# Nanobody mutants against the acyl carrier protein of Campylobacter

Target, Campylobacter acyl carrier protein (possibly one domain of it): MNTQELKELFKAIEREDIKESDTELLSSGKIDSLDIMALVAAIEKHFHQALKAEFIKAENFESFKSIQAMIKEAFGK

Starting nanobody, the first reference: QVQLVESGGGLVQAGGSLRLSCAASGYTLSRYTTGWYRQAPGKERELVAGILYDGSYIYYADSVKGRFTISRDNAKNTVYLQMNSLKPEDTAVYYCAAKRNGPNGKTYWGQGTQVTVSS

This is the structural model for those sequences.
Amino acid sequence: MNTQELKELFKAIEREDIKESDTELLSSGKIDSLDIMALVAAIEKHFHQALKAEFIKAENFESFKSIQAMIKEAFGK
Amino acid sequence: QVQLVESGGGLVQAGGSLRLSCAASGYTLSRYTTGWYRQAPGKERELVAGILYDGSYIYYADSVKGRFTISRDNAKNTVYLQMNSLKPEDTAVYYCAAKRNGPNGKTYWGQGTQVTVSS
Repeated sequence: MNTQELKELFKAIEREDIKESDTELLSSGKIDSLDIMALVAAIEKHFHQALKAEFIKAENFESFKSIQAMIKEAFGK
Repeated sequence: QVQLVESGGGLVQAGGSLRLSCAASGYTLSRYTTGWYRQAPGKERELVAGILYDGSYIYYADSVKGRFTISRDNAKNTVYLQMNSLKPEDTAVYYCAAKRNGPNGKTYWGQGTQVTVSS
């Protein structure tokens, strides 16, 4: 998943305020577990495929880079 | 402002069931993504079940899948957690949380309700 696609997912969950350059998203409190749940829902809708719960952990949601790496590992995309 | 009140906690034997309720006031829950968190002594608070604001997506932690069911009654402005096949490891304070989608980022929390599962 490329950066523009991920921006669209954040837009779909009404978090257009989250920028590509942001880091420590969860650690800083800019997002929380409920934001992660919404993003996971958007990701699963995008791929028409479930994200295994083993991937839903804090370190995978700290930046665009970590989210993209998780998606590549989970879906090969 | 959103106010959340949990109820339904208590002491139960392993294998038993409990139903937690989270009553909301101030705002309509159907505009909020809601979830149940739990925190055992010495552990981090974890999300165990969540339901998206429009009801289109439900999350369960692996440790509770098949045993816990989250649901919402918009007419009663209440979110439920049905907990079946309870285990001693489910012992924790359970918190209801609600968050409106959007940039405000604020999560509202209930006071918590204790669940204790005896062997």

All structures and binding changes below are a computational model's predictions; none was observed at the bench. Residues are numbered sequentially along each chain.

## Pro103→Ile

Introduced into the reference, Pro103→Ile was predicted to produce no net change in binding to the target. Pro103 sits in CDR3, where it only grazed the target's Glu14, Arg15 and Asp17. The isoleucine held no steady contact with the target, while the binder's Tyr57 picked up Val40. So little rested on the proline that losing it probably cost little, and a greasy side chain has little to offer a charged patch. The reference stayed as it was.

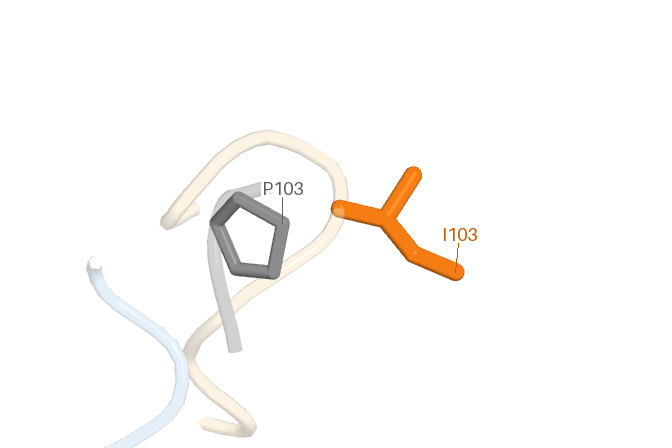
Close-up of Pro103→Ile, with the old side chain gray, the new one orange and the target's residues blue; no target residue is close enough to be drawn. Each close-up shows one of several predicted models, with close polar atoms joined by dashes; only those that persist from model to model count as bonds in the text.

## Tyr57→Trp

Log: mutant Tyr57→Trp vs the reference -> predicted equivalent. Tyr57, in CDR2, lay against the target's Met37, Ala41 and Glu44. Tryptophan kept all three, added Val40 and formed a hydrogen bond to Glu44. Elsewhere, binder Thr33 and Leu47 gained Met37 and Tyr37 gained a hydrogen bond to Ser33, but Leu47 let go of Leu34 and Leu52 of Met37. One large aromatic ring system replaced another, which may be why binding was predicted to hold. The reference was unchanged.

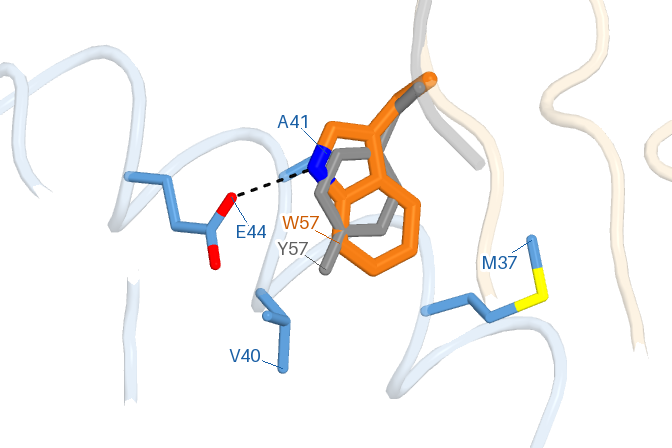
Close-up of Tyr57→Trp, with the target's Met37, Val40, Ala41 and Glu44 drawn.

## Tyr59→Pro

Taken on its own, Tyr59→Pro appeared binding-neutral in the prediction. Tyr59, also in CDR2, rested on the target's Met37 and Ile56; the smaller proline kept Met37 and lost Ile56. Around it, binder Thr33 reached Met37, Tyr57 reached Val40 and Tyr37 formed a hydrogen bond to Ser33, while Leu47 gave up both Ser33 and Leu34. Proline is uncharged and fairly nonpolar, so it plausibly still suited Met37. The reference carried on without it.

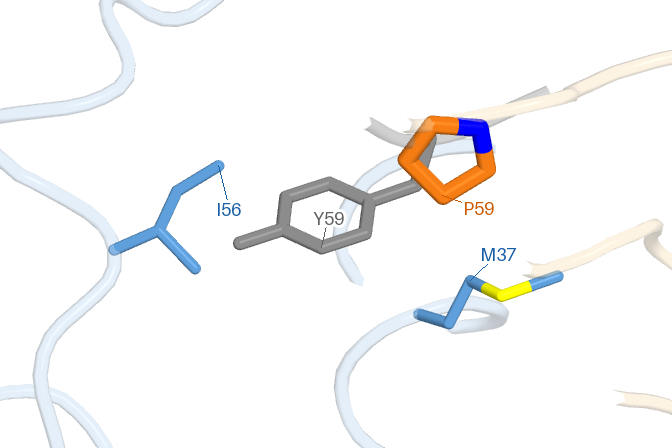
Close-up of Tyr59→Pro, with the target's Met37 and Ile56 drawn.

## Gly105→Leu

Introduced into the reference, Gly105→Leu was expected to give no net change in binding. Gly105 is a CDR3 residue with no steady contact to the target, and the much larger leucine found none either. The one recorded difference was at binder Tyr57, which added Val40 to its contacts. A side chain that meets nothing on the target has no direct way to help, which fits the flat result. The mutant was not carried forward.

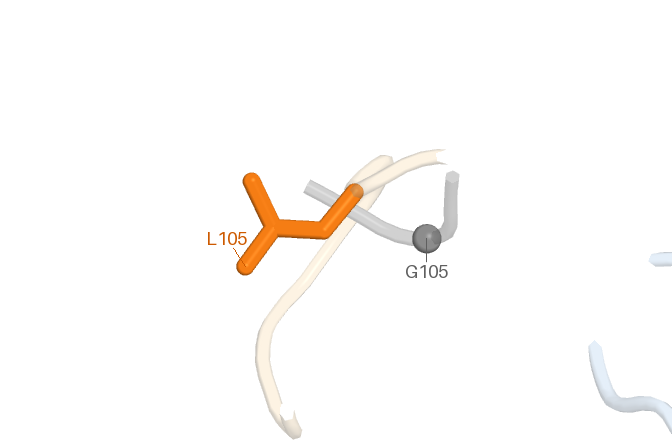
Close-up of Gly105→Leu; no target residue is close enough to be drawn.

## Asn104→Gly

Log: mutant Asn104→Gly vs the reference -> predicted equivalent. Asn104 neighbors Gly105 in CDR3, and it too made no steady contact with the target. Trimming its polar side chain away left that unchanged, and no contact shifted elsewhere. The asparagine side chain was apparently doing no work at the interface, so its removal had nothing to disturb. The reference kept Asn104.

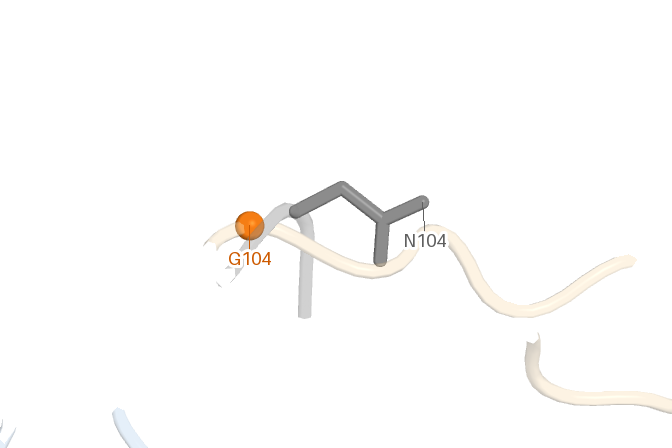
Close-up of Asn104→Gly; no target residue is close enough to be drawn.

## Tyr57→Val

Taken on its own, Tyr57→Val appeared to disfavor binding, a plain predicted loss. This was the CDR2 position where tryptophan had been tolerated. In the reference, Tyr57 covered the target's Met37, Ala41 and Glu44. With valine, the model did not settle on a placement it could trust, so the new contacts cannot be read. Valine is nonpolar but much smaller and has no aromatic ring, so it probably could not cover the same surface. The tyrosine stayed.

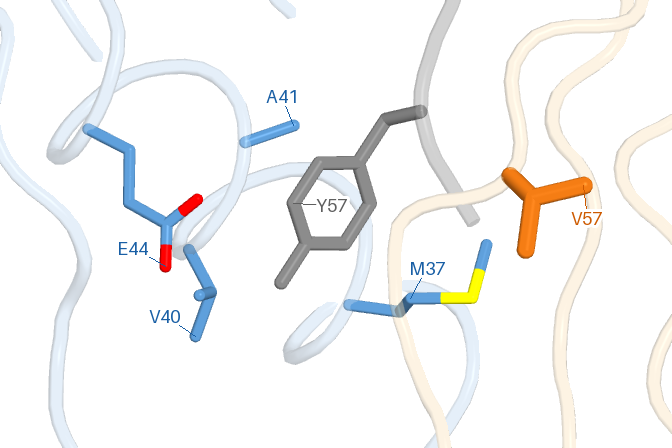
Close-up of Tyr57→Val, with the target's Met37, Val40, Ala41 and Glu44 drawn.

## Thr33→Asn

Introduced into the reference, Thr33→Asn was predicted to produce a gain in binding to the target. Thr33, in CDR1, had lain against the target's Leu34. The asparagine touched Leu34, Met37 and Ala38, but each only lightly. It is a somewhat larger, more polar side chain that spread thinner contacts over more residues, and these do not explain the gain. The mutant became the new reference, so Asn33 was present in everything that followed.

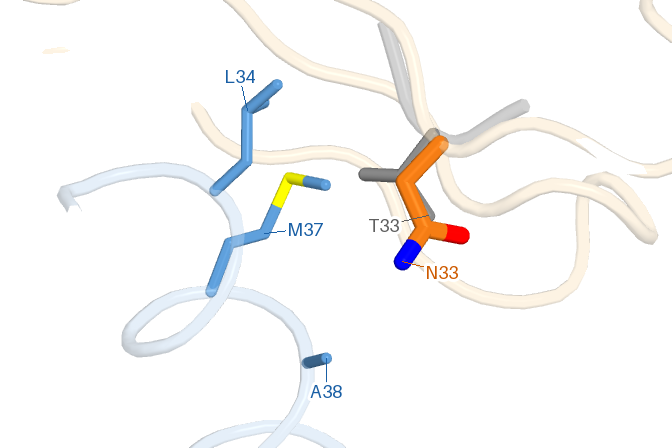
Close-up of Thr33→Asn, with the target's Leu34, Met37 and Ala38 drawn.

## Tyr57→Ala

Log: mutant Tyr57→Ala vs the reference -> predicted much worse. With Asn33 in place, Tyr57 still covered the target's Met37, Ala41 and Glu44. Alanine removes nearly all of that side chain, and the model again gave no placement firm enough to read contacts from. The likely reason is lost size: a single methyl group cannot replace a broad aromatic ring over Met37 and Ala41. The reference kept Tyr57.

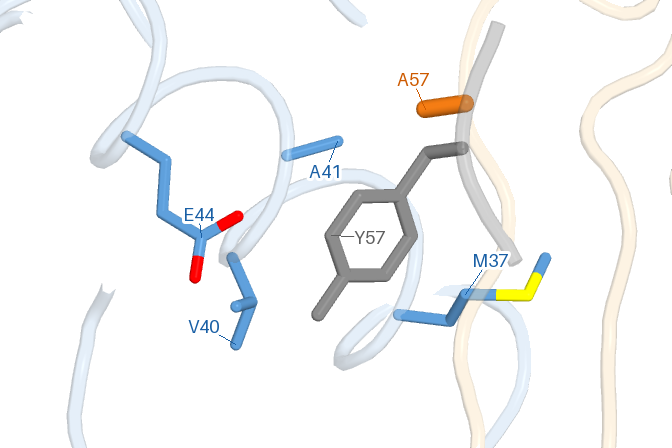
Close-up of Tyr57→Ala, with the target's Met37, Val40, Ala41 and Glu44 drawn.

## Tyr59→Arg

Taken on its own, Tyr59→Arg appeared to disfavor binding, again a plain predicted loss. In this reference, Tyr59 of CDR2 rested on the target's Met37 alone. Arginine lay against both Met37 and Ile56, so the local contact list grew, although binder Leu47 lost Leu34. More contacts did not mean better predicted binding here. A positive charge set against two greasy residues is a probable cost, and one the uncharged proline had not brought. The change was dropped.

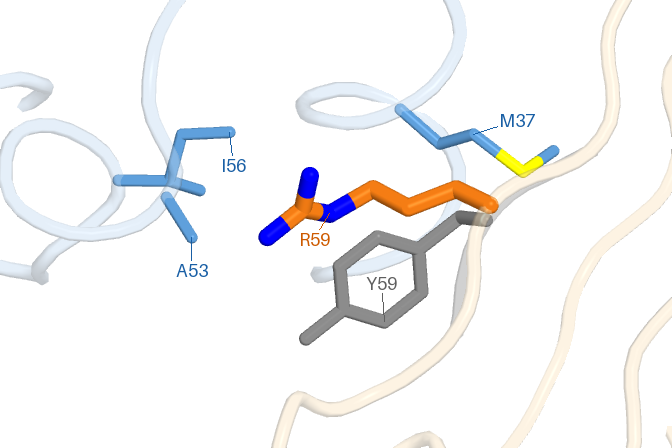
Close-up of Tyr59→Arg, with the target's Met37, Ala53 and Ile56 drawn.

## Tyr57→Arg

Introduced into the reference, Tyr57→Arg was predicted to produce a large loss in binding to the target. The arginine formed a salt bridge with the target's Glu44 and kept Ala41, but it gave up the contact with Met37 that Tyr57 had made. Binder Tyr37 also lost Leu34. Opposite charges met as one would hope, yet the new salt bridge apparently did not repay the loss of the aromatic ring. Tyr57 remained in the reference.

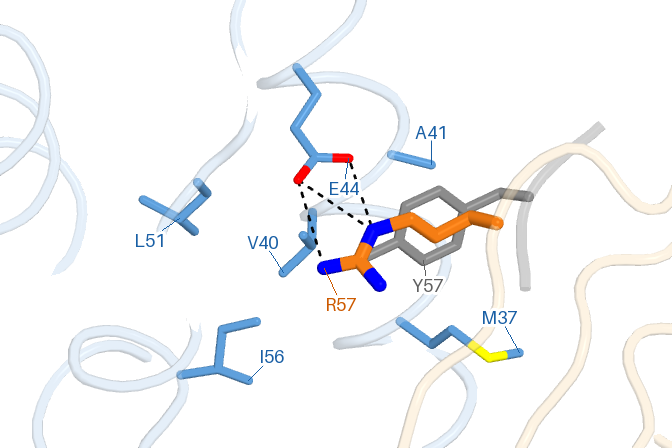
Close-up of Tyr57→Arg, with the target's Met37, Val40, Ala41, Glu44, Leu51 and Ile56 drawn.

## Gly50→Arg

Log: mutant Gly50→Arg vs the reference -> predicted much worse. Gly50, in CDR2, only brushed the target's Met37. The arginine instead formed a salt bridge with Glu73 and lay against it, and the whole binder was modelled in a different pose. A long, charged side chain where there had been none probably did not fit the original arrangement, and the Glu73 pairing did not make up for it. The glycine stayed.

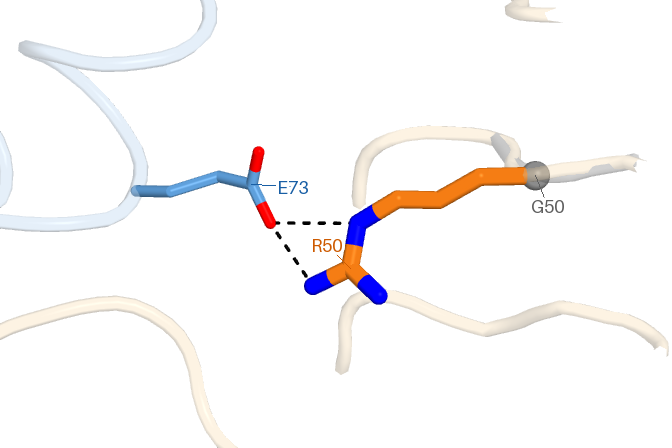
Close-up of Gly50→Arg, with the target's Glu73 drawn.

## Gly35→Ile

Taken on its own, Gly35→Ile appeared to disfavor binding strongly in the prediction. Gly35 belongs to CDR1 and came only lightly against the target's Leu34. With isoleucine, the model offered no placement trustworthy enough for its contacts to be compared. Isoleucine is nonpolar, as Leu34 is, so polarity is an unlikely culprit; the added bulk at a spot that had held no side chain is the likelier one. The reference kept Gly35.

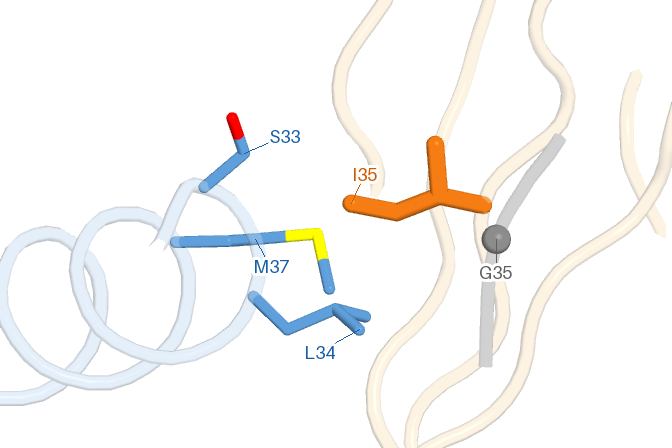
Close-up of Gly35→Ile, with the target's Ser33, Leu34 and Met37 drawn.

## Gly50→Asp

Introduced into the reference, Gly50→Asp was predicted to produce a large loss in binding. This returned to the CDR2 glycine that lightly met the target's Met37, now with a shorter side chain of the opposite charge to arginine. The model reached no reliable placement, so no new contacts can be cited. Both replacements put a charged side chain beside the greasy Met37 where none had been, and either the charge or the added size could be at fault. Gly50 was retained.

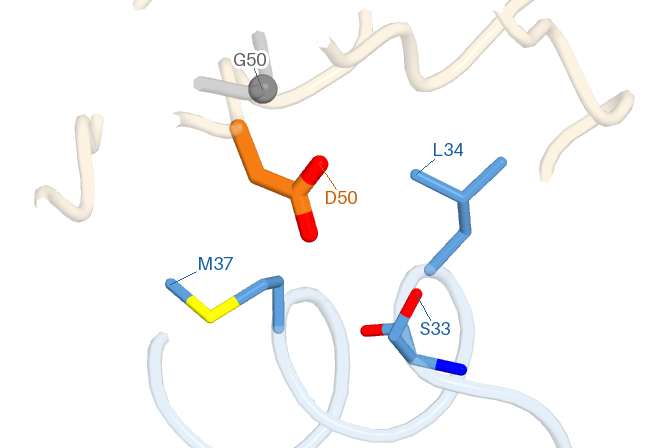
Close-up of Gly50→Asp, with the target's Ser33, Leu34 and Met37 drawn.

## Ile51→Met

Log: mutant Ile51→Met vs the reference -> predicted equivalent. Ile51, next along CDR2, had a slight contact with the target's Met37, and the methionine had the same slight contact. Nothing else moved in the contact list. Both side chains are nonpolar and of similar size, so an even result is unsurprising. The reference went on with Ile51.

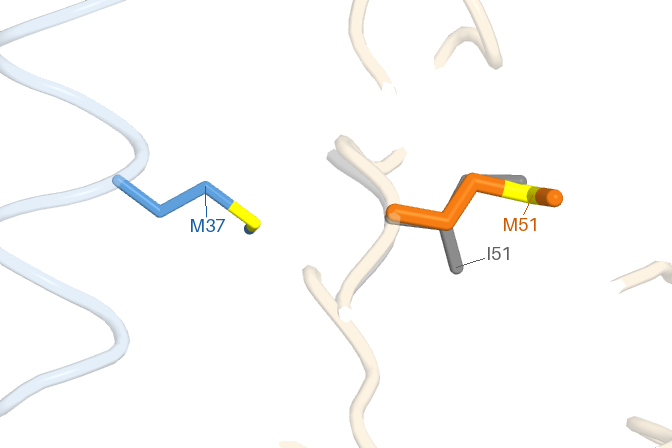
Close-up of Ile51→Met, with the target's Met37 drawn.

## Gly105→Ala

Taken on its own, Gly105→Ala appeared to favor binding in the prediction. Neither the CDR3 glycine nor the alanine made a steady contact with the target, and no other contact changed, so the interface does not explain the gain. Leucine at this position had been predicted neutral, though that was tested before Asn33 was in place. The mutant became the new reference, now carrying Asn33 and Ala105.

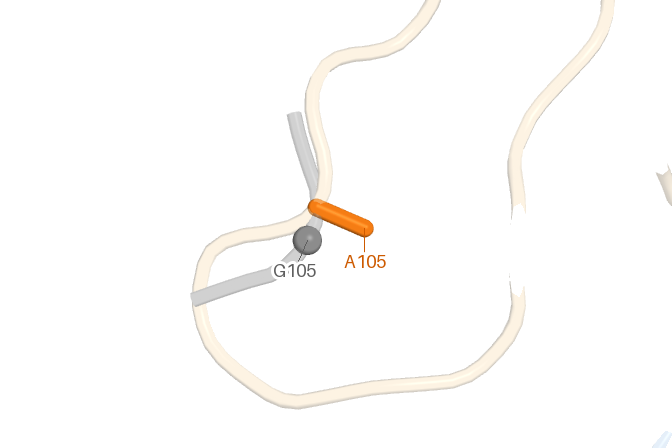
Close-up of Gly105→Ala; no target residue is close enough to be drawn.

## Leu29→Ile

Introduced into the reference, Leu29→Ile was predicted to produce a gain in binding to the target. Leu29 lies in CDR1 without a steady target contact, and isoleucine, equally nonpolar and the same size, had none either. Nearby, binder Tyr37 exchanged its packing against Ser33 and Leu34 for a hydrogen bond to Ser33, and Leu47 lost Leu34. That is a mixed trade, and it does not clearly account for the gain. The reference now held Asn33, Ala105 and Ile29.

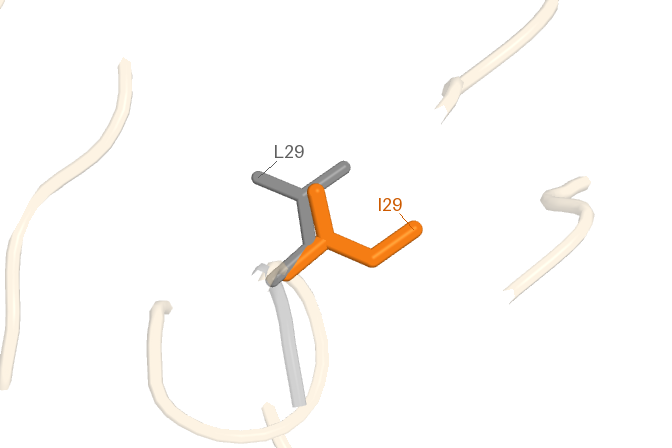
Close-up of Leu29→Ile; no target residue is close enough to be drawn.

## Tyr57→Lys

Log: mutant Tyr57→Lys vs the reference -> predicted much worse. Tyr57 still spanned the target's Met37, Ala41 and Glu44. Lysine kept Ala41 and formed a salt bridge with Glu44 but lost Met37, although binder Leu52 moved onto Met37. This matched the arginine result: a positive charge found its partner, and the predicted binding still fell sharply, probably for want of the aromatic surface. The reference kept its tyrosine.

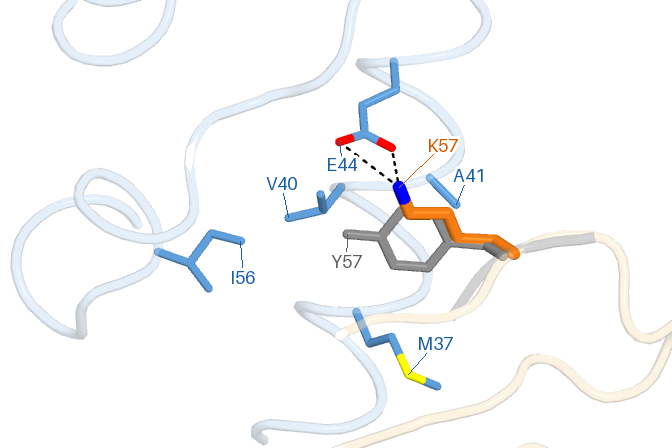
Close-up of Tyr57→Lys, with the target's Met37, Val40, Ala41, Glu44 and Ile56 drawn.

## Lys99→Ile

Taken on its own, Lys99→Ile appeared to disfavor binding, with a large predicted loss. Lys99, in CDR3, formed salt bridges with the target's Asp32 and Asp35 and lay along Asp32, despite having the like-charged Arg15 close by. For the isoleucine, the model gave no placement it could stand behind. An uncharged side chain cannot pair with two aspartates, which is the probable reason for the drop. Lys99 stayed.

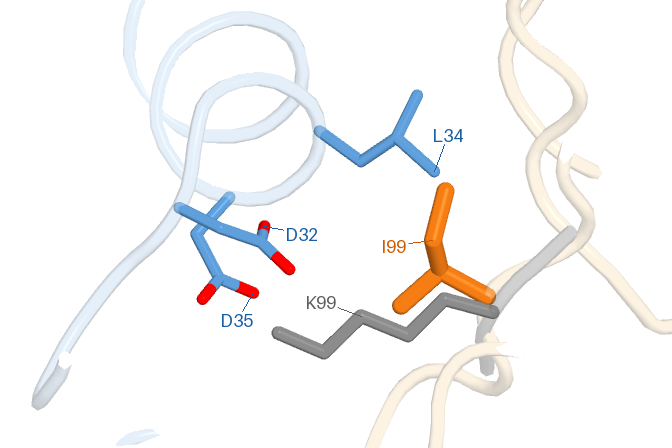
Close-up of Lys99→Ile, with the target's Asp32, Leu34 and Asp35 drawn.

## Pro103→Gln

Introduced into the reference, Pro103→Gln was predicted to produce no net change in binding. In this reference, Pro103 of CDR3 lay against the target's Asp17. Glutamine kept that contact, and its backbone formed a hydrogen bond with the backbone of Glu14. That bond does not involve the new side chain, and it brought no predicted benefit. As with isoleucine earlier, the position seemed indifferent to what it carried. The reference kept the proline.

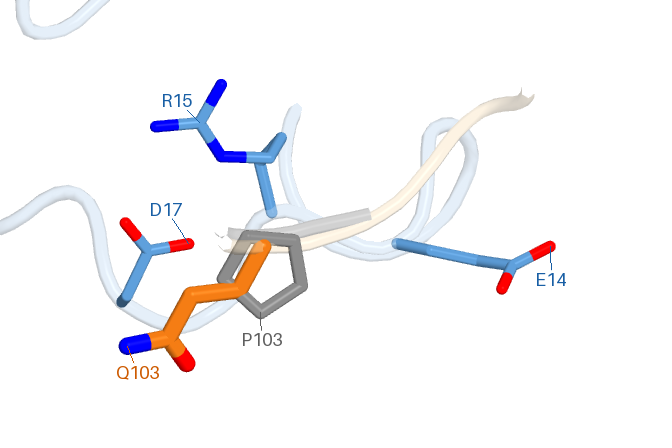
Close-up of Pro103→Gln, with the target's Glu14, Arg15 and Asp17 drawn.

## The final reference

The best design overall was the last reference, carrying Thr33→Asn, Gly105→Ala and Leu29→Ile. Its predicted binding was far better than the starting nanobody's, and its interface was modelled with confidence.

Final nanobody: QVQLVESGGGLVQAGGSLRLSCAASGYTISRYNTGWYRQAPGKERELVAGILYDGSYIYYADSVKGRFTISRDNAKNTVYLQMNSLKPEDTAVYYCAAKRNGPNAKTYWGQGTQVTVSS

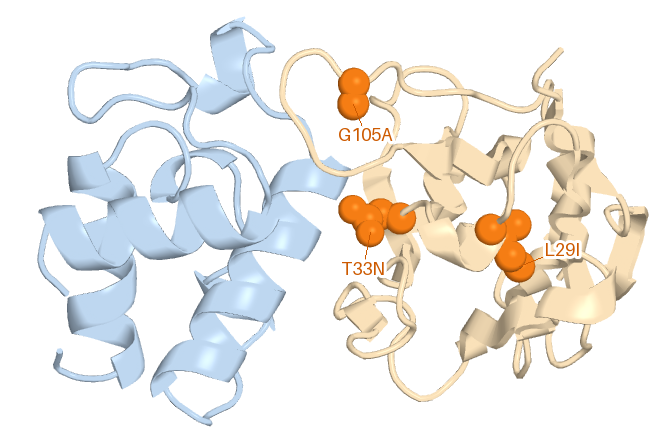
The whole final complex, with the target pale blue, the binder pale orange and the side chains that differ from the start shown as orange spheres.

## What this target wants from a binder

The predictions favor a binder that meets two kinds of surface. The first is greasy, centered on the target's Met37 and Ala41 with Glu44 at its side. Binder position 57 covers it and needs a large aromatic side chain: tyrosine served, tryptophan was predicted equal, and valine, alanine, arginine and lysine all lost. A salt bridge to Glu44 did not replace the ring. Position 59, over Met37 and Ile56, looked more forgiving; proline was tolerated, but arginine was not.

The second surface is acidic, formed by Asp32 and Asp35. Lys99 answers it with a positive charge, and the predictions favor keeping it. Thr107 also formed a hydrogen bond to Asp32 and Asn101 lay against Ile13 and Glu14, but neither was varied, so their worth is untested.

Gly35 and Gly50 are best left as glycines: isoleucine at the first, and arginine or aspartate at the second, brought large predicted losses. Position 51 accepted either of two similar nonpolar side chains, and position 103 accepted all that was tried.

The gains came from Asn33, Ala105 and Ile29, each predicted to help when added singly to the reference of its time. The last two made no steady contact with the target, and the contacts explain none of the three well. They are worth trying in related designs, but they are not yet rules.